# A minibinder against a Roseiflexaceae response regulatory domain

The surface this binder covers has a hydrophobic middle and acidic edges. It belongs to a response regulatory domain-containing protein from Roseiflexaceae, and consists mainly of one helix face, a neighboring loop and the start of another helix. All structures and binding outcomes described here are computed, not measured.

Target sequence: MAQILIVEDAPDNRTIAELILLDAGHTVMSVGDGASALSVAASLQPDVILMDLSLPRLDGWEATRRLKENPATCGIPVIAFTAHALPNDLDRARAAGCDAVIAKPFEIDNFLRQIDRAIVQPLERSRGNERA

Starting 70-residue binder: SPEEKVERELFEAGKEYAEEKGFEVSDEEIREKVRRAMEFLSSSPKKLIKWGKKYLKKFVEEKLEREAAQ

The binder sets Phe40, Leu41 and Trp51 against a patch that includes target Ile16, Ile20 and Ile108. The loop between its second and third helices hydrogen-bonds to the target backbone, while basic side chains reach target Asp12, Asp23 and Asp109.

Each variant is built on the best design so far, called the parent. Residues belong to the binder unless marked as the target's.

## The binder loop and its flanking helices

The Ser42→Asp + Trp51→Phe variant is predicted to perform far better than the parent. On the third helix, Phe51 keeps the tryptophan's contacts with target Leu19, Ile20, Asp23 and Ile108. In the loop, residue 42 retains its backbone hydrogen bond to target Phe106 and loses the one to target Ile108, whose backbone now bonds to Ser43. Phe40 also reaches target Phe81, and Lys47 meets target Ile108. A smaller ring may let the interface settle closer, though either edit could be responsible. Both are carried forward.

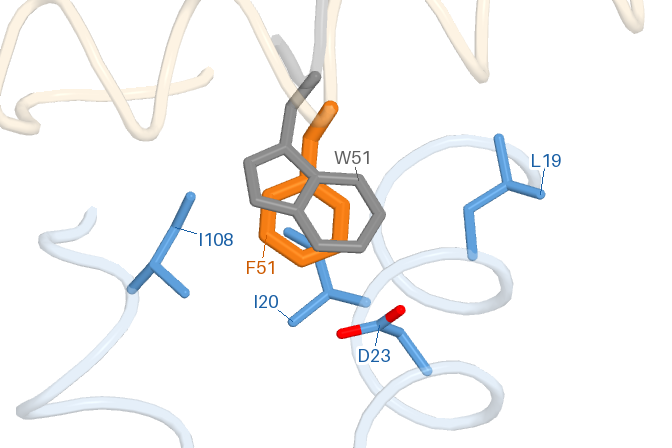
Trp51→Phe beside target Leu19, Ile20, Asp23 and Ile108, with the old side chain gray, the new one orange and target residues blue. The close-ups each come from a single predicted structure, whose polar contacts are dashed; some don't hold up in repeat predictions, and the text doesn't count them.

Calculations indicate that Glu39→Val + Ser43→Tyr strongly disfavors complex formation. In the parent, Glu39 on the second helix only grazes target Pro105, while Ser43 sits against target Ile108 and bonds to its backbone. Tyrosine may be too bulky there, but the variant cannot be placed reliably on the target, so its contacts are unknown. The parent stays.

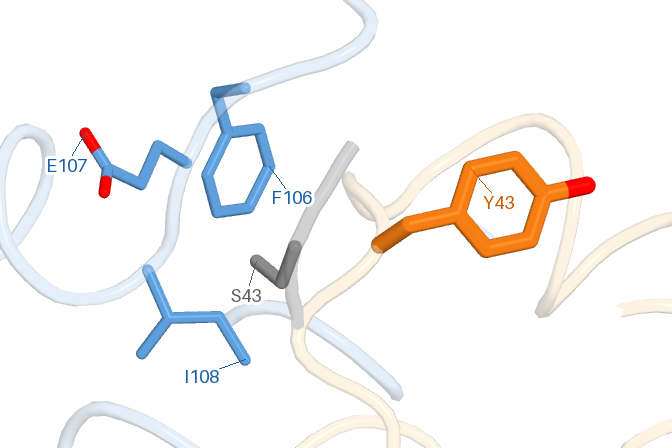
Ser43→Tyr with target Phe106, Glu107 and Ile108.

Lys33→Gln is expected to weaken binding greatly. Lys33, on the second helix, forms a salt bridge with target Asp12, which neutral glutamine hardly reaches. Because this edit comes alone, it suggests that the charge pair matters. Lysine is retained.

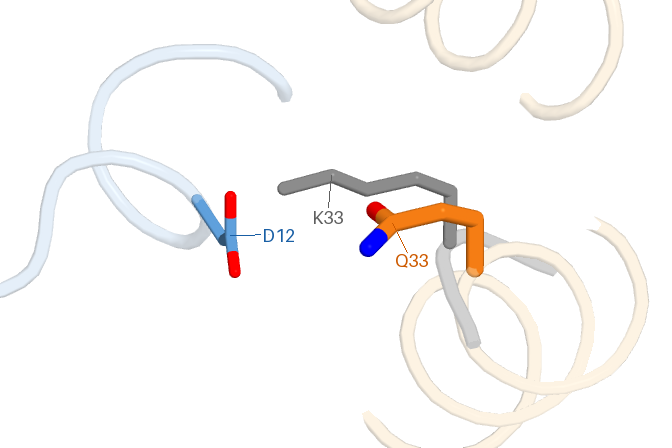
Lys33→Gln with target Asp12.

Were the binder to take on Glu39→Asp + Phe51→Trp, the predicted result would be weaker binding. Residue 39 still only brushes target Pro105, and tryptophan touches the same residues as phenylalanine, but neighboring Lys50 loses a salt bridge to target Asp23. The larger ring may disturb that edge, although its effect is not isolated. Neither edit is kept.

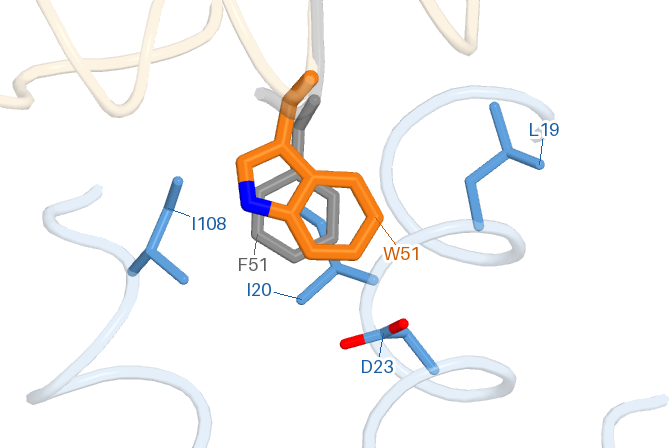
Phe51→Trp with target Leu19, Ile20, Asp23 and Ile108.

For Lys47→Gln + Tyr55→Phe, the computed effect on binding is favorable. Both sit on the third helix. Gln47 stays against target Ile108 and replaces a salt bridge to target Asp109 with a hydrogen bond. Phe55 gives up the hydroxyl that bonded to target Asp12 but still rests on target Asp12, Thr15 and Ile16. The contacts do not explain the gain, though shedding water from polar groups can cost more than their bonds repay. This variant becomes the parent.

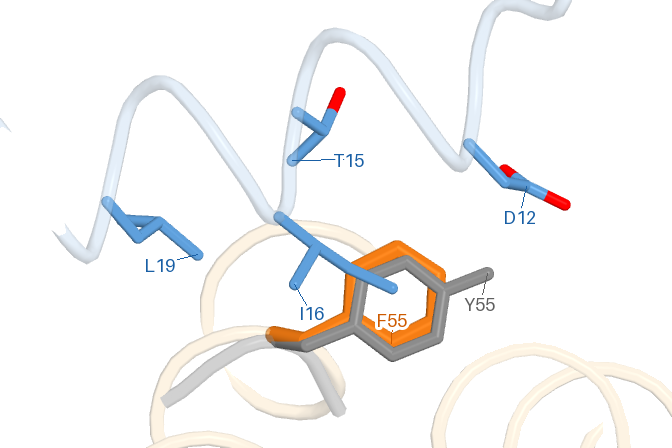
Tyr55→Phe with target Asp12, Thr15, Ile16 and Leu19.

## The pocket and backbone around target Phe106

The Phe40→Tyr + Phe55→Lys variant is predicted to fare far worse than the parent. Phe40, at the end of the second helix, nestles among target Asn13, Ile16, Phe81, Lys104 and Phe106. Tyrosine loses packing against the three hydrophobic members, suggesting that its hydroxyl suits the pocket poorly. Lys55 also loses target Thr15, so the blame may be shared. Both edits are dropped.

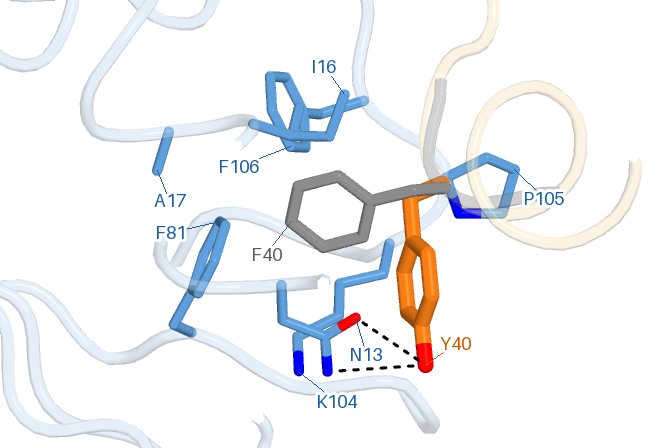
Phe40→Tyr with target residues including Asn13, Ile16, Phe81 and Phe106.

By calculation, Phe40→Ala + Ser43→Ile strongly disfavors the complex. Ala40 keeps the backbone bond to target Phe106, but its methyl group makes none of the ring's pocket contacts. Ile43 still touches target Ile108 without serine's hydrogen bond, and Gln47 loses its bond to target Asp109. The emptied pocket and the lost bonds may both contribute, and the parent stands.

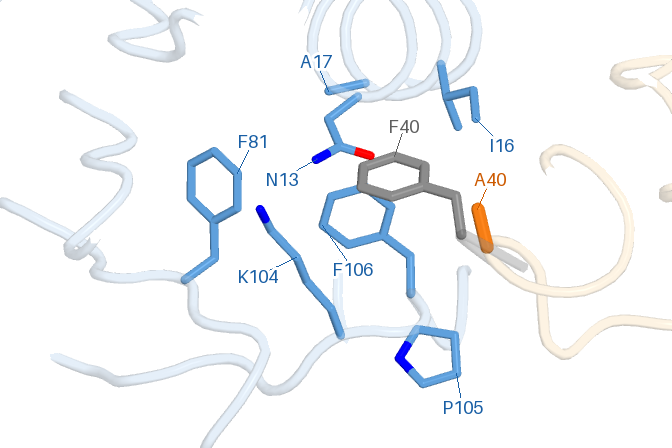
Phe40→Ala with target residues including Ile16, Phe81, Lys104 and Phe106.

Asp42→Asn is expected to leave binding as it is. Either residue lies against target Pro105 and bonds through its backbone to target Phe106, so the negative charge appears unnecessary. Asp42 stays.

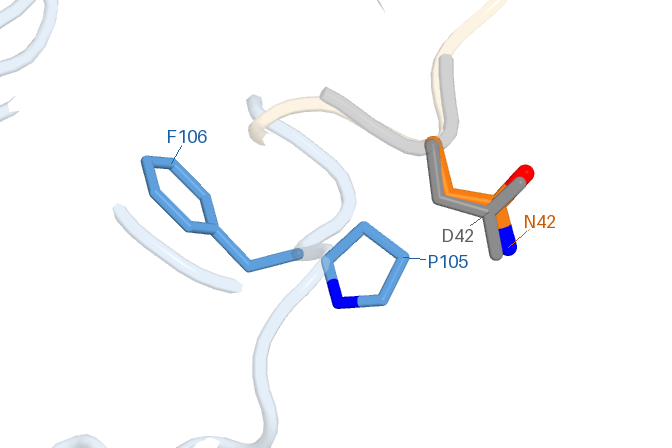
Asp42→Asn with target Pro105 and Phe106.

## The target helix from Asp12 to Asp23

With Lys50→Arg, the modelled result would be essentially no change in binding. Arginine preserves the positive charge and the salt bridge from the third helix to target Asp23. The parent keeps lysine.

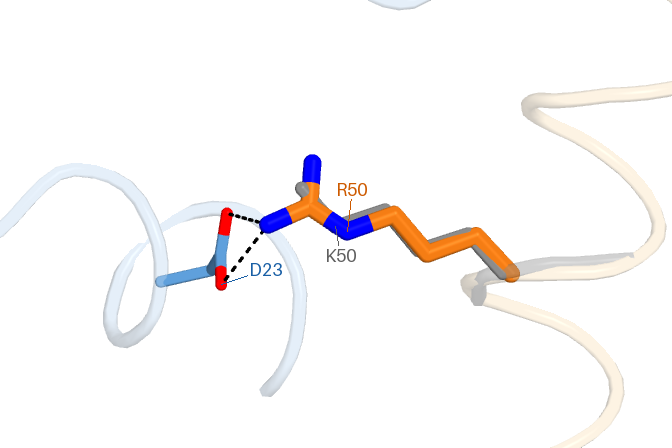
Lys50→Arg with target Asp23.

The computed effect of Lys33→Ile + Lys50→Glu is strongly unfavorable. Ile33 loses the salt bridge to target Asp12, and Arg36 stops packing against that aspartate. Glu50 meanwhile puts a negative charge beside target Asp23, where there was an attractive pair. The earlier glutamine variant suggests that losing Lys33 could be enough, with repulsion perhaps adding to the cost. Neither edit is kept.

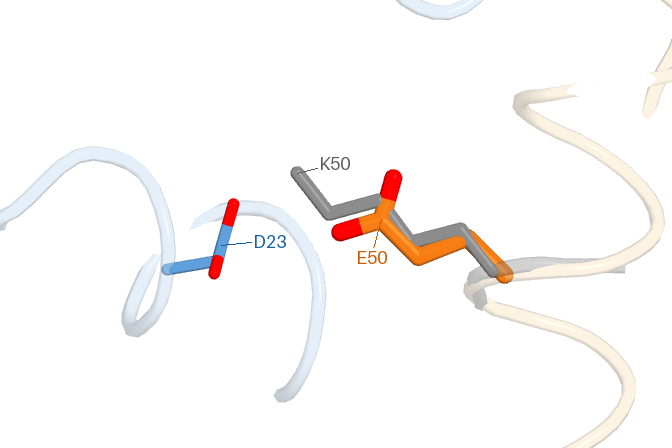
Lys50→Glu with target Asp23.

The Ala37→Leu variant is predicted to outperform the parent. Alanine, on the second helix, scarcely reaches target Ile16, whereas leucine packs against it, and Leu41 gains contact with target Ile20. The longer side chain probably fills spare room over the hydrophobic patch. Leu37 is carried forward.

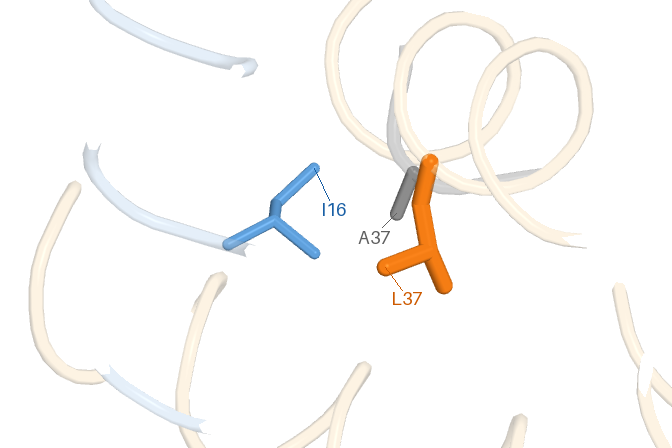
Ala37→Leu with target Ile16.

Calculations indicate that Glu12→Asn + Leu64→Ala is roughly neutral toward complex formation. These binder positions, on the first and third helices, make no lasting contact with the target before or after, which probably explains the indifference. The parent is unchanged.

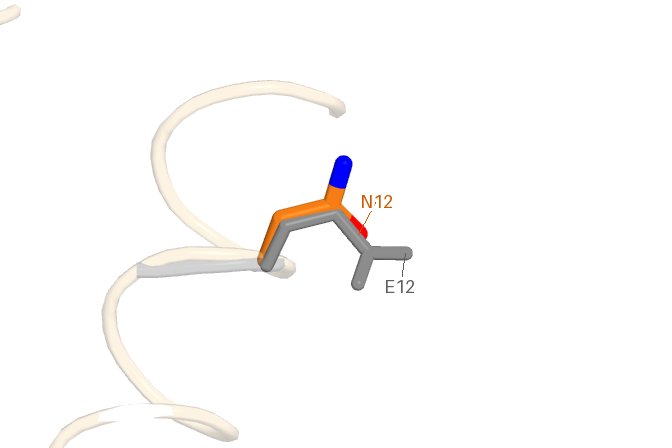
Binder Glu12→Asn, with no target residue near enough to draw.

Glu39→Asp + Phe55→His is expected to leave binding much as it is. Residue 39 remains at the fringe of target Pro105. His55 keeps the ring contacts with target Asp12, Thr15 and Ile16 and adds a hydrogen bond to that aspartate. As with tyrosine, such a bond brings no evident advantage. The edits are set aside.

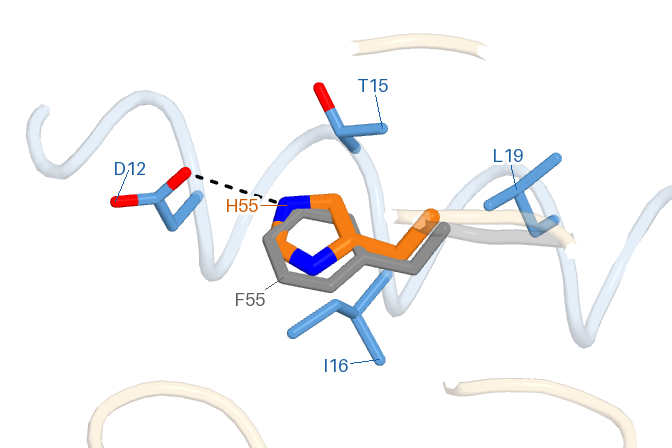
Phe55→His with target Asp12, Thr15, Ile16 and Leu19.

Were the binder to adopt Lys54→Met, predicted binding would hardly change. This third-helix position loses its salt bridge to target Asp23 but still leans on target Leu19. The bridge seems dispensable, perhaps because Lys50 pairs with the same aspartate. Lys54 remains.

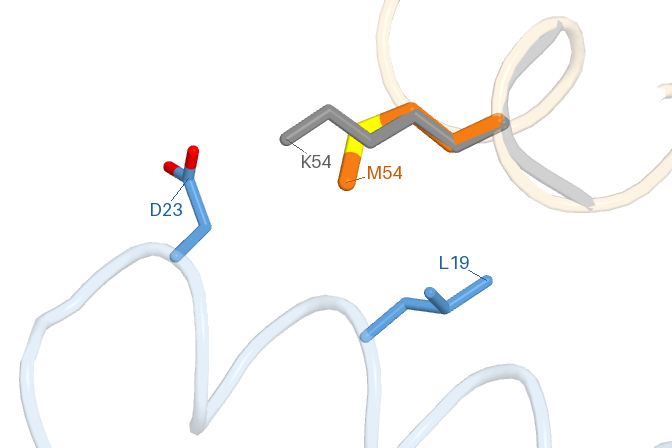
Lys54→Met with target Leu19 and Asp23.

## The center of the interface and its surroundings

For Lys63→Ala, the computed effect on binding is negligible. Neither side chain, far along the third helix, engages the target steadily, and the edit is not kept.

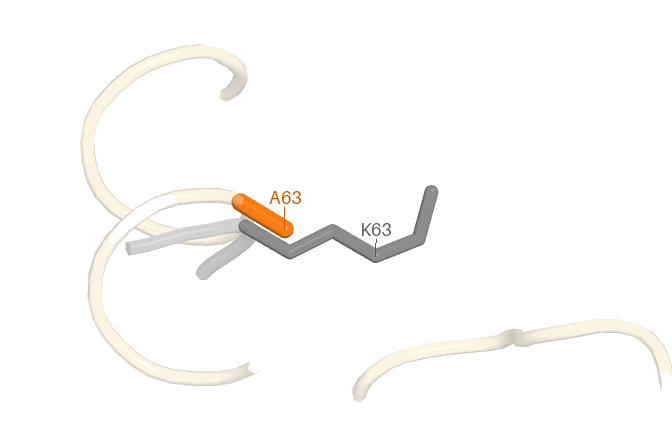
Lys63→Ala, with no target residue near enough to draw.

The Phe40→Trp + Leu41→Met variant is predicted to perform far worse than the parent. Trp40 retains the pocket contacts and adds a hydrogen bond to target Asn13. In the loop, Met41 keeps target Ile16, Phe106 and Ile108 but loses target Ile20. These modest changes do not readily explain so large a drop, though crowding by tryptophan or a poorer fit by methionine could. The parent stays.

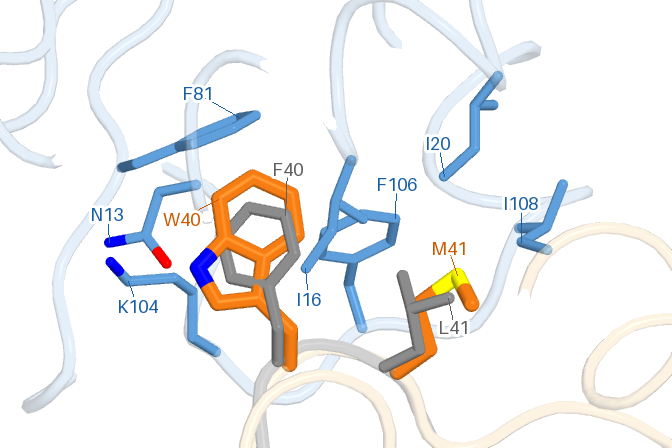
Phe40→Trp + Leu41→Met with target residues including Asn13, Ile16, Ile20 and Phe106.

In the calculations, Lys5→Met is about neutral toward complex formation. This first-helix position has no stable target contact with either side chain, and lysine is retained.

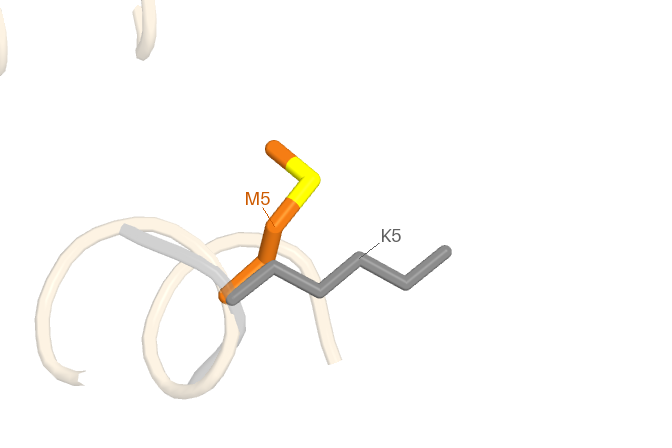
Lys5→Met, with no target residue near enough to draw.

Asp42→Pro + Gln47→Asp is expected to weaken binding sharply. Proline touches target Pro105 and Phe106 but has no amide hydrogen to donate, and the backbone bond to target Phe106 disappears. Asp47 still meets target Ile108 but loses the bond to target Asp109, which it may repel. Elsewhere, Ser43 loses its bond to target Ile108, Leu41 its packing with target Ile16, and Arg36 its packing with target Asp12. This spread suggests that the binder shifts, through either edit or both. Neither is kept.

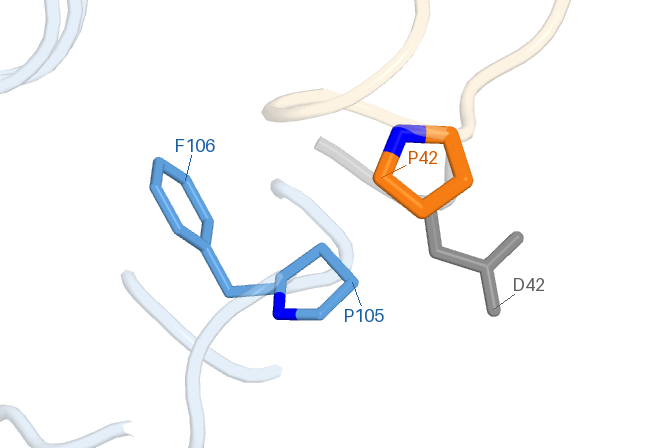
Asp42→Pro with target Pro105 and Phe106.

With Lys50→His + Lys58→Tyr, the modelled result would be little change in binding. His50 trades the salt bridge for a glancing contact with target Asp23, and Lys54 leaves target Leu19. Further along the third helix, Tyr58 rests on target Thr15 as lysine did. These edge positions appear tolerant, and the parent stands.

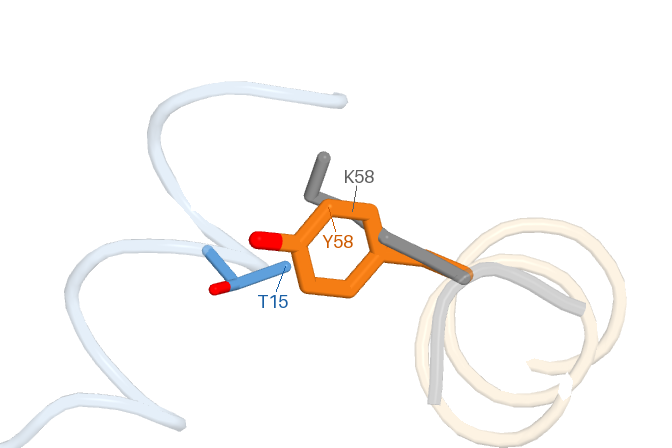
Lys58→Tyr with target Thr15.

## The interface as a whole

The best design carries Ala37→Leu + Ser42→Asp + Lys47→Gln + Trp51→Phe + Tyr55→Phe. It is predicted to bind far better than the starting design, and its interface is modelled with confidence.

Final sequence: SPEEKVERELFEAGKEYAEEKGFEVSDEEIREKVRRLMEFLDSSPKQLIKFGKKFLKKFVEEKLEREAAQ

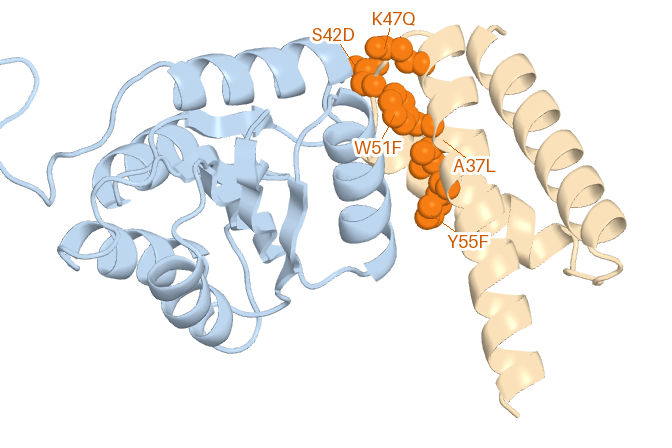
The final complex, with the target pale blue, the binder pale orange and side chains that differ from the start as orange spheres.

The predictions favor well-fitted hydrophobic side chains at the center: Phe40 in the pocket by target Phe81 and Phe106, Leu37 and Leu41 over target Ile16, and Phe51 against target Leu19, Ile20 and Ile108. Of the retained edits, only Leu37 shows its benefit in isolation. Variants with alanine, tyrosine or tryptophan at 40, or tryptophan at 51, fare worse, though each carries a second change. Position 55 accommodates a ring without needing a hydrogen bond.

In the loop, the predictions favor a residue at 42 that can donate a backbone hydrogen bond, and a small hydrogen-bonding serine at 43, with glutamine nearby at 47. Proline at 42 and bulky residues at 43 are best avoided, again on the evidence of paired edits.

At the edges, they favor a positive charge at 33 facing target Asp12, alongside Arg36, which no variant alters. Either salt bridge to target Asp23 appears expendable by itself, but acidic residues at 47 or 50, facing the target's own acids, occur only in variants predicted to bind far worse.